Reshaping a minibinder for a small Azotobacter protein

The starting design is a helical minibinder of 75 residues that rests mainly on its third and fourth helices. Its target is the uncharacterized protein in the nifU 5' region of Azotobacter vinelandii.

Target sequence: MITLTESAKSAVTRFISSTGKPIAGLRIRVEGGGCSGLKYSLKLEEAGAEDDQLVDCDGITLLIDSASAPLLDGVTMDFVESMEGSGFTFVNPNATNSCGCGKSFAC

Starting binder: PSLYEIAKRLWRIFREVYRRDFERALRLVKREARRYVSDEKKIERFLRSLRILYRQNGGEPEPDLFKLYFILIMQ

Here is the predicted structure of the unmutated complex.
């Protein structure tokens, strides 16, 4: 199961609130697995799909498609704010990559 | 306009230019953002975050993440 840090939960909540639209949840998609590693995509969805795994993180509904679900197991999603920029990071304790590659988005 | 609506406008400007001239795309986004946001430090943080997003995505930034970062930084 994917885990969100408190910073990530706060960031997602603020994003959802700012849209002014009825948001069903945050879709997290993972692609890749080649030599470049995994690529993570985030998208607000107004409706889930029939095949989605729904994960509740303190009132935040995560929409995870079936292909992405096994790749997100054990992953921690964090939101980092710094003077050099802000972004989501994805940390997998069973992997060796610890760089901004975990911030990868759809290619 | 809401922050989401502003973010959509900035994305539209950015997407037209970034493939040809990324630095020009940032300048155009900065110019448009100044019409709605007075906090220059937040604008600069957003632009730096776009550089990170661009590099990490192989030069193909995802539109919803562009908008998400704008909203999060400006809030």
């Amino acid at each position: 199961m994917i885990t969100l840090t408190e910073s990530a939960k706060s960031a997602v909540t603020r994003f959802i609130s700012s849209t002014g639209k009825p948001i069903a949840g945050l879709r997290i998609r993972v692609e890749g697995g080649g030599c470049s590693g995994l690529k993570y995509s985030l998208k607000l969805e107004e409706a889930g799909a029939e095949d989605d795994q729904l994960v509740d993180c303190d009132g935040i509904t995560l929409l995870i498609d079936s292909a992405s679900a096994p790749l997100l197991d054990g992953v921690t999603m964090d939101f980092v704010e710094s003077m050099e920029g802000s972004g989501f990071t994805f940390v997998n304790p069973n992997a060796t990559n610890s760089c901004g590659c975990g911030k990868s988005f759809a290619c | 306009p809401s922050l989401y609506e502003i973010a959509k406008r900035l994305w539209r400007i950015f997407r037209e230019v970034y493939r040809r001239d990324f630095e020009r795309a940032l300048r155009l986004v900065k110019r448009e953002a100044r019409r709605y946001v007075s906090d220059e430090k937040k604008i600069e943080r957003f632009l730096r975050s776009l550089r990170i997003l661009y590099r990490q995505n192989g030069g193909e930034p995802e539109p919803d993440l562009f908008k998400l970062y704008f909203i999060l930084i400006m809030q």

Along binder helix 4, L65, L68, Y69, I71 and L72 cover a largely hydrophobic patch that includes target F15, L42, F79 and F88. From helix 3, binder R45, R48 and S49 make polar contacts along target E81 to S86, while binder Y4 reaches over from helix 1 to target T19.

Each variant is compared with the parent sequence, meaning the best design so far, and all edits are to the binder. Every structure and every outcome labelled Prediction reflects a computed view of the interface, with nothing measured at the bench.

What does Q56I do at a helix 3 position where glutamine has no lasting contact with the target?

Prediction: The edit is tolerated, with no real change, and the parent sequence stays. Isoleucine finds no steady partner either, although binder Q75 now meets target R14.

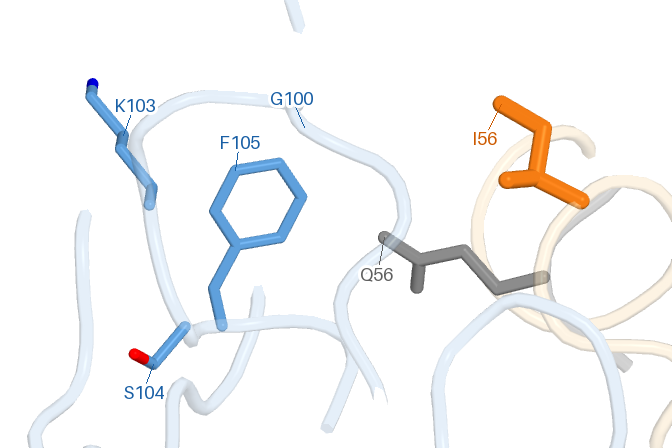
Q56I near target G100, K103, S104 and F105, with the old side chain gray, the new one orange and target residues blue. These views use one predicted model apiece and draw its polar contacts as dashes; the text follows the consensus of the predictions, so the two can differ.

How does Y4Q fare, given that the tyrosine rests against target T19?

Prediction: This variant is tolerated but brings no gain, so it is not kept. Glutamine only grazes target T19 and K21, and the binder shifts, picking up contacts with target S36, K39 and G85. These may offset the missing ring.

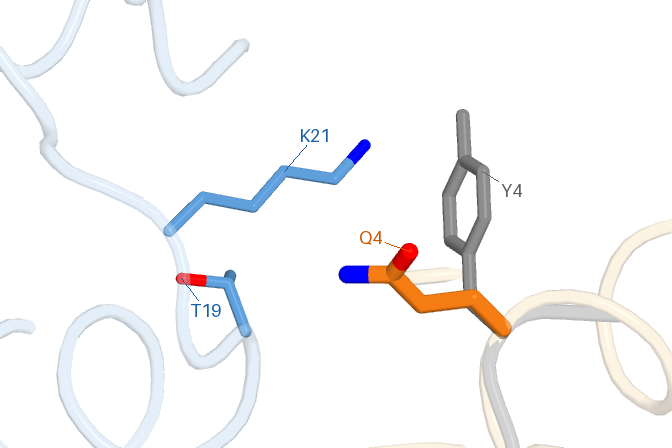
Y4Q beside target T19 and K21, with the old binder laid onto the new pose.

Binder S49 hydrogen bonds to the backbone of target S86. What happens when S49T adds a methyl group?

Prediction: The edit is slightly damaging, and serine stays. The modelled placement of this variant is uncertain, so its contacts cannot explain the result.

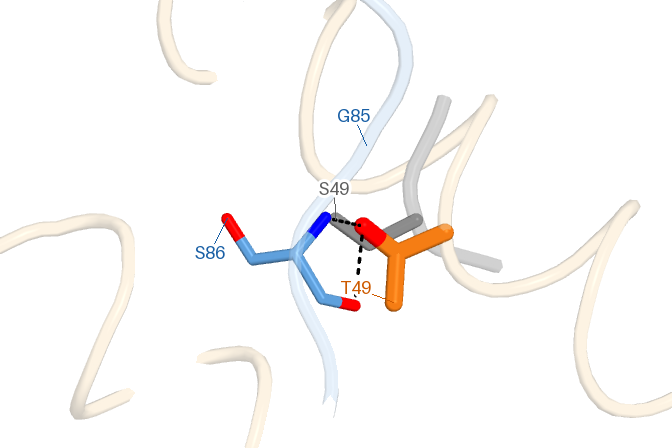
S49T beside target G85 and S86.

What comes of L68M, at a helix 4 leucine that sits against target F15 and F88?

Prediction: Methionine is advantageous and enters the parent sequence. It touches the same rings, while binder Y4 gains target F15, binder L65 gains target F88, and binder D64 hydrogen bonds to the backbone of target L44. A flexible, unbranched side chain may let its neighbours settle closer.

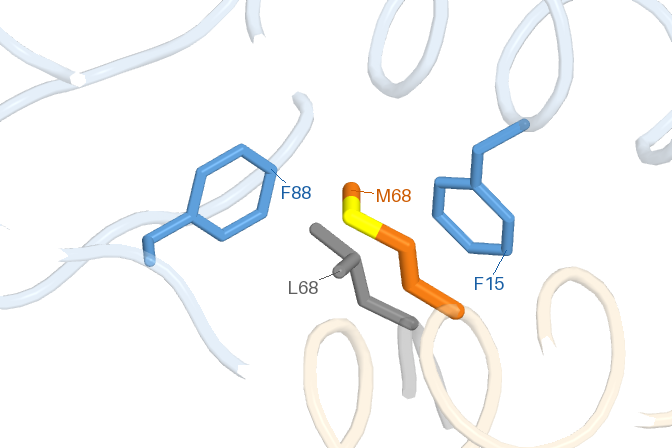
L68M with target F15 and F88.

One turn along, binder I71 touches F15 and S18 on a target helix. What is the effect of shortening it with I71V?

Prediction: The edit is advantageous and is carried forward. Valine keeps the contact with target F15 and gives up S18. The contacts alone do not explain the gain, though a smaller hydrophobic group may fit more easily between the helices.

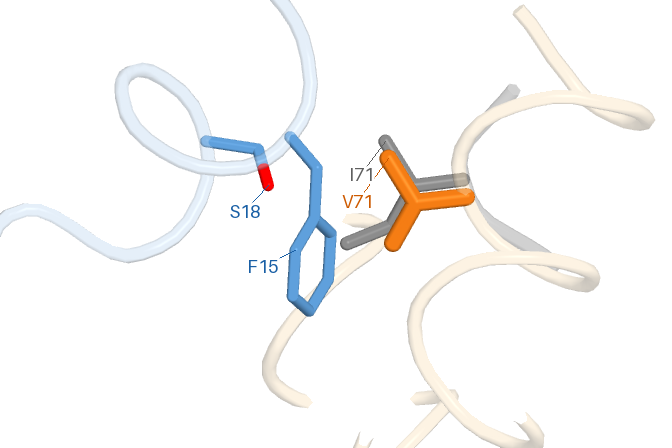
I71V with target F15 and S18.

How does S49N do, putting an amide in place of the serine hydroxyl at the backbone bond to target S86?

Prediction: This variant is damaging and is dropped. Asparagine keeps the bond and presses against target G85 and S86, but binder L65 loses target L42. Extra bulk here may nudge helix 4 out of place, and a preference for small size would also fit the threonine result.

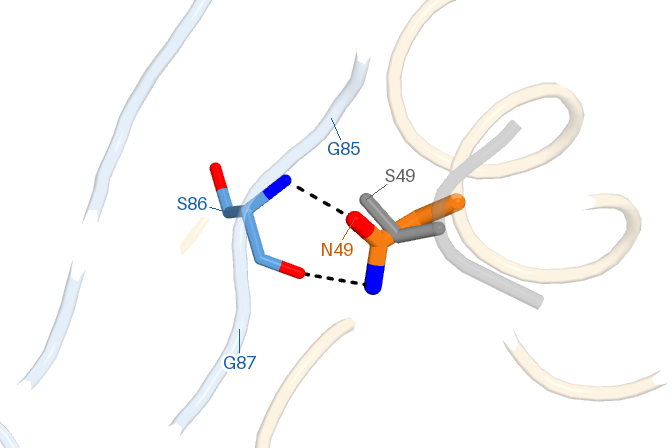
S49N beside target G85, S86 and G87.

In the current parent sequence, binder Y4 lies against target F15, S18, T19 and K21. What does Y4S do?

Prediction: The edit is severely damaging, so tyrosine remains. Serine scarcely reaches target S18 and T19. Helix 3 gains contacts near the target's C terminus, but helix 4 loses some with target F15, L44 and F88. Since glutamine is tolerated in the starting design, reach may matter more than the ring itself.

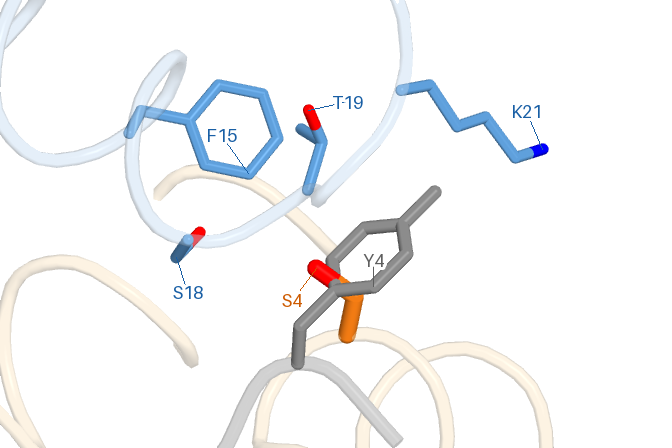
Y4S with target F15, S18, T19 and K21.

At the end of helix 3, binder N57 leans on target K39. What follows from lengthening it with N57Q?

Prediction: The longer amide is advantageous and joins the parent sequence. It still touches target K39 and adds a hydrogen bond to the backbone of target Y40. The extra methylene probably brings the amide within range of that strand.

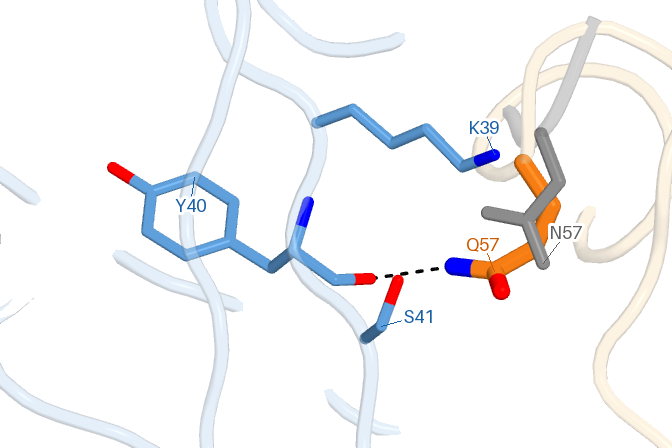
N57Q beside target K39, Y40 and S41.

Binder L65 contacts target L42 and F88, and binder K67 lies against target F15. How does L65M+K67L fare?

Prediction: The pair is strongly advantageous, and both edits are kept. Binder M65 meets target S41 and L42, and L67 stays on target F15. Nearby, binder M68 extends to target L42 and L44, and binder L72 reaches target F88. The hydrophobic face seems to fit more closely, though this variant cannot separate the two edits.

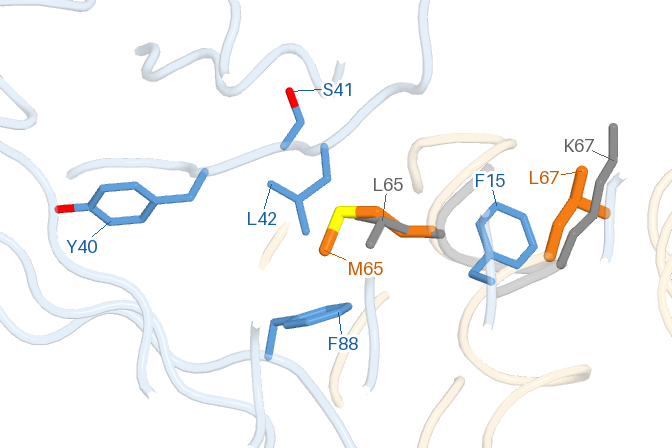
L65M+K67L with target F15, Y40, S41, L42 and F88.

The binder's terminal Q75 hydrogen bonds to target R14. What does a negative charge do there, in Q75D?

Prediction: Aspartate is tolerated, leaving the design about level, and is not adopted. It forms a salt bridge with target R14. At a chain end that is probably mobile and wet, a charge pair may be worth little more than the hydrogen bond it replaces.

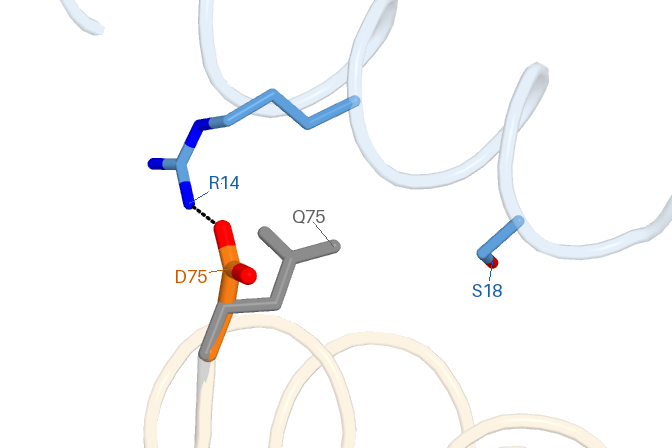
Q75D near target R14 and S18.

Binder M68 now touches target F15, L42, L44 and F88. What happens when M68L restores leucine in these surroundings?

Prediction: The reversal is severely damaging, and methionine stays. Leucine holds target F15 and F88 but misses L42 and L44, and binder Q57 loses its bond to target Y40. Methionine's length appears to let it span from the aromatic rings to the target strand.

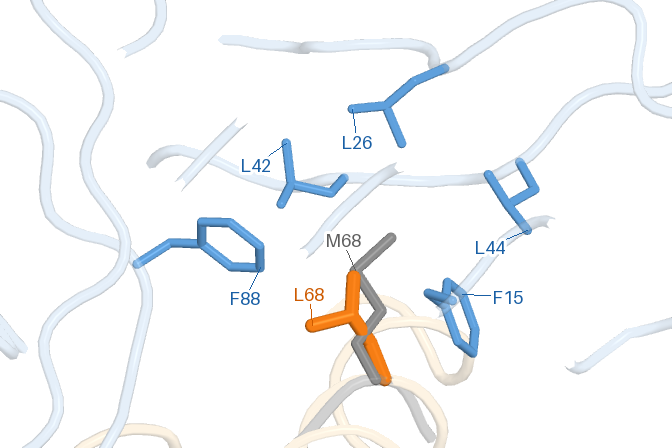
M68L among target F15, L26, L42, L44 and F88.

What about V71S, which swaps the valine on target F15 for a small polar residue?

Prediction: Serine is damaging here and is set aside. It still touches target F15, but binder L72 loses target F88 and binder E62 loses target S41. A hydroxyl is probably a poorer partner for the ring. Taken with the isoleucine comparison, this suggests a site for something compact yet hydrophobic.

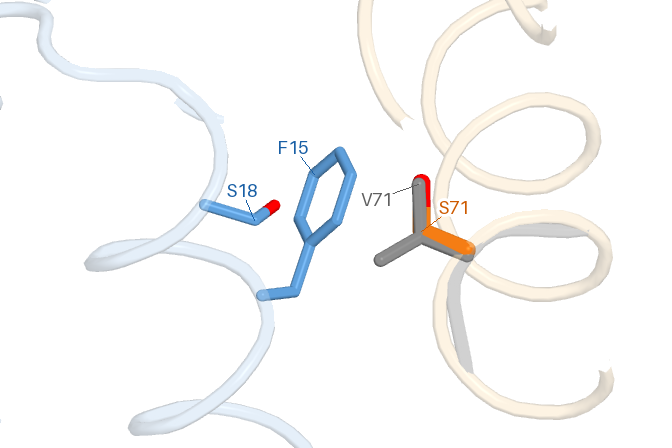
V71S with target F15 and S18.

Binder E16, on helix 1, has no regular target partner, while binder L67 rests on target F15. What does E16K+L67K do?

Prediction: The two lysines are tolerated, with little net change, and the parent sequence stands. Binder K16 finds no partner and K67 still touches target F15, presumably through its hydrocarbon stem, though binder M68 loses target L44. This hints that L65M matters more in the earlier pair, but the accompanying E16K leaves that unproven.

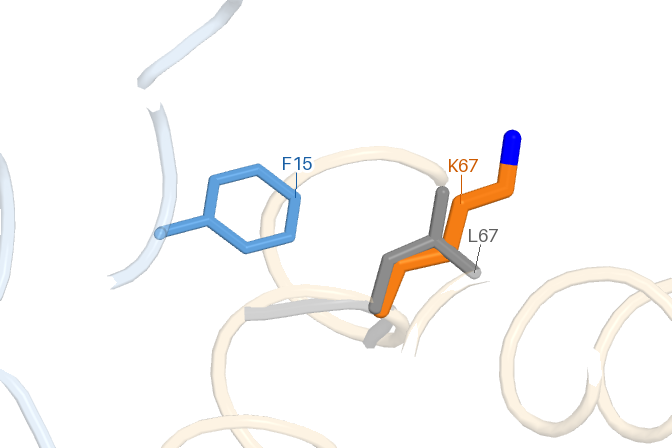
L67K beside target F15.

Binder I73 sits against target S86. How does trimming it with I73V turn out?

Prediction: The trim is damaging, so isoleucine is retained. Valine only brushes target S86, and binder M68 slips off target L44, despite new helix 3 contacts with target G102 and K103. Isoleucine's extra carbon may help brace this end of helix 4.

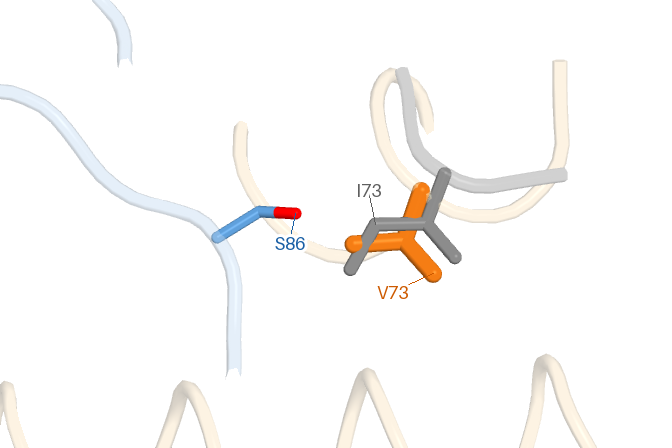
I73V beside target S86.

What does Y69L do to a position where tyrosine lies over target G87 and F88 and hydrogen bonds to the F88 backbone?

Prediction: Leucine is tolerated, roughly matching the parent sequence without replacing it. It makes only glancing contact with target S86 and G87, and the hydrogen bond is gone. New contacts elsewhere, with target K43 and F105, may compensate, but it is unclear why the loss costs so little.

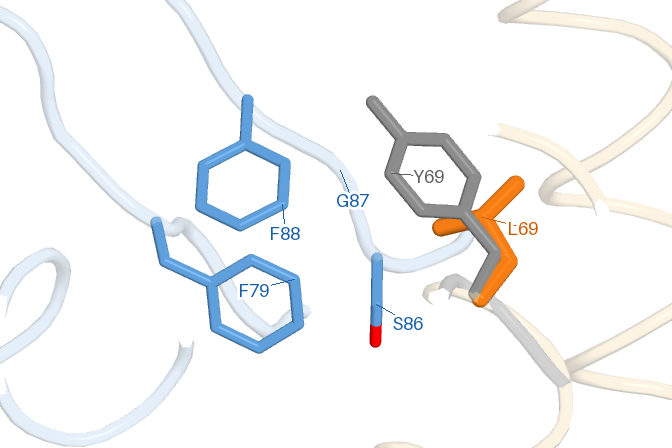
Y69L with target F79, S86, G87 and F88.

In the loop before helix 4, binder E62 touches target S41. What is the result of E62D, which carries the same charge on a shorter arm?

Prediction: This edit is damaging and is not kept. Aspartate still meets target S41, but binder M65 no longer does, and binder D64 loses its bond to the backbone of target L44. The shorter side chain may alter how the start of helix 4 lines up with the strand.

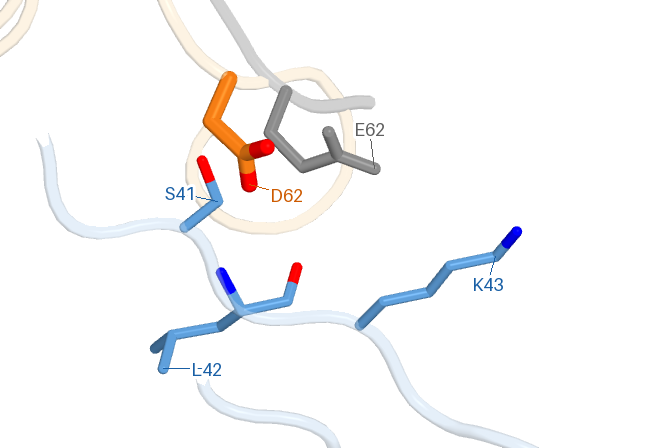
E62D beside target S41, L42 and K43.

Binder L72 nestles among target A11, R14, F79 and F88. How does the polar edit L72N fare?

Prediction: Asparagine is tolerated, with no clear difference, and leucine stays. The new residue touches target A11 and F79 and hydrogen bonds to target R14 and the A11 backbone. These bonds plausibly make up for the lost hydrophobic contact with target F88.

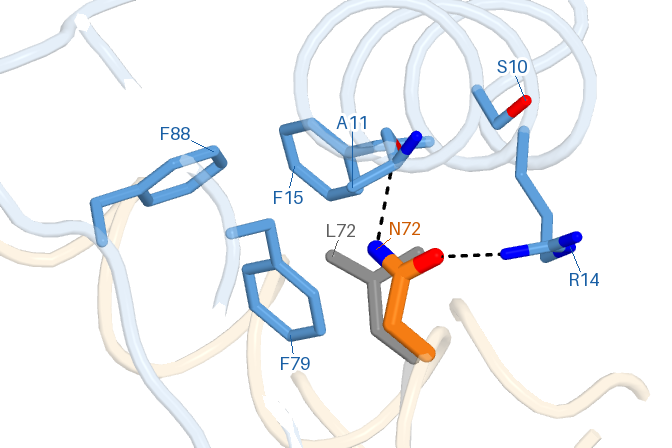
L72N among target S10, A11, R14, F15, F79 and F88.

What does G58F do at a binder loop glycine that makes no consistent target contact?

Prediction: The ring is damaging, and glycine is retained. Phenylalanine reaches target G37, but binder Q57 loses its bond to target Y40, and binder E62 and M65 lose target S41 and L42 respectively. The loop may need glycine's small size or backbone freedom to position its neighbours.

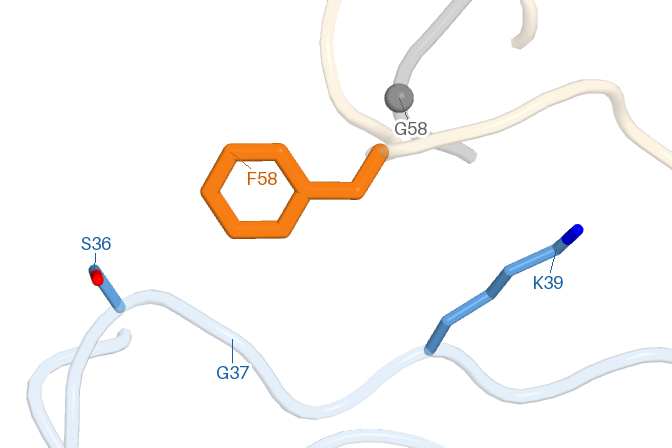
G58F near target S36, G37 and K39.

The best design overall carries N57Q+L65M+K67L+L68M+I71V. Together these edits are predicted to be strongly advantageous over the start, and the interface is modelled with confidence.

Final binder: PSLYEIAKRLWRIFREVYRRDFERALRLVKREARRYVSDEKKIERFLRSLRILYRQQGGEPEPDMFLMYFVLIMQ

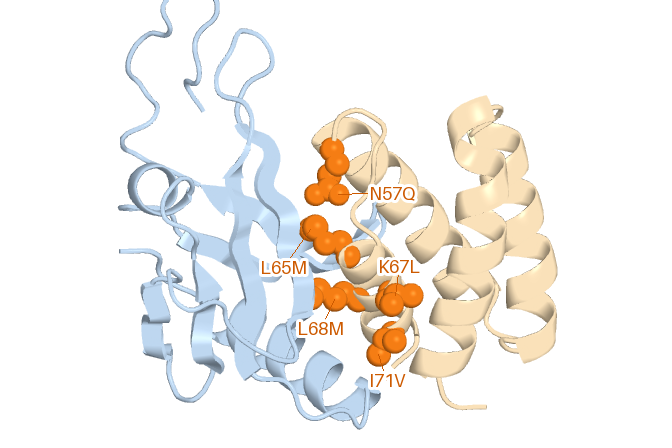
The whole final complex, with the target pale blue, the binder pale orange and side chains that differ from the start as orange spheres.

The predictions favor a binder that lays a flexible hydrophobic face across target F15, L42, L44 and F88. Methionine at binder position 68 has the clearest support, and methionine at 65 probably helps. Size matters in both directions along helix 4, with valine preferred at 71 and the longer isoleucine at 73. Other binder positions look more forgiving: 67 accepts leucine or lysine, 69 tyrosine or leucine, and 72 leucine or a hydrogen-bonding asparagine.

Around that core, the predictions favor polar residues of a suitable length: a small serine at binder 49 for the backbone of target S86, glutamine at 57 for the backbone of target Y40, and glutamate at 62 beside target S41. They argue against shrinking binder Y4 to serine, enlarging S49, shortening E62, returning M68 to leucine, putting serine at 71 or loading a ring onto G58. A new local contact is seldom enough by itself, and the variants predicted to bind best keep helix 4 seated against both the target's aromatic patch and the strand beside it.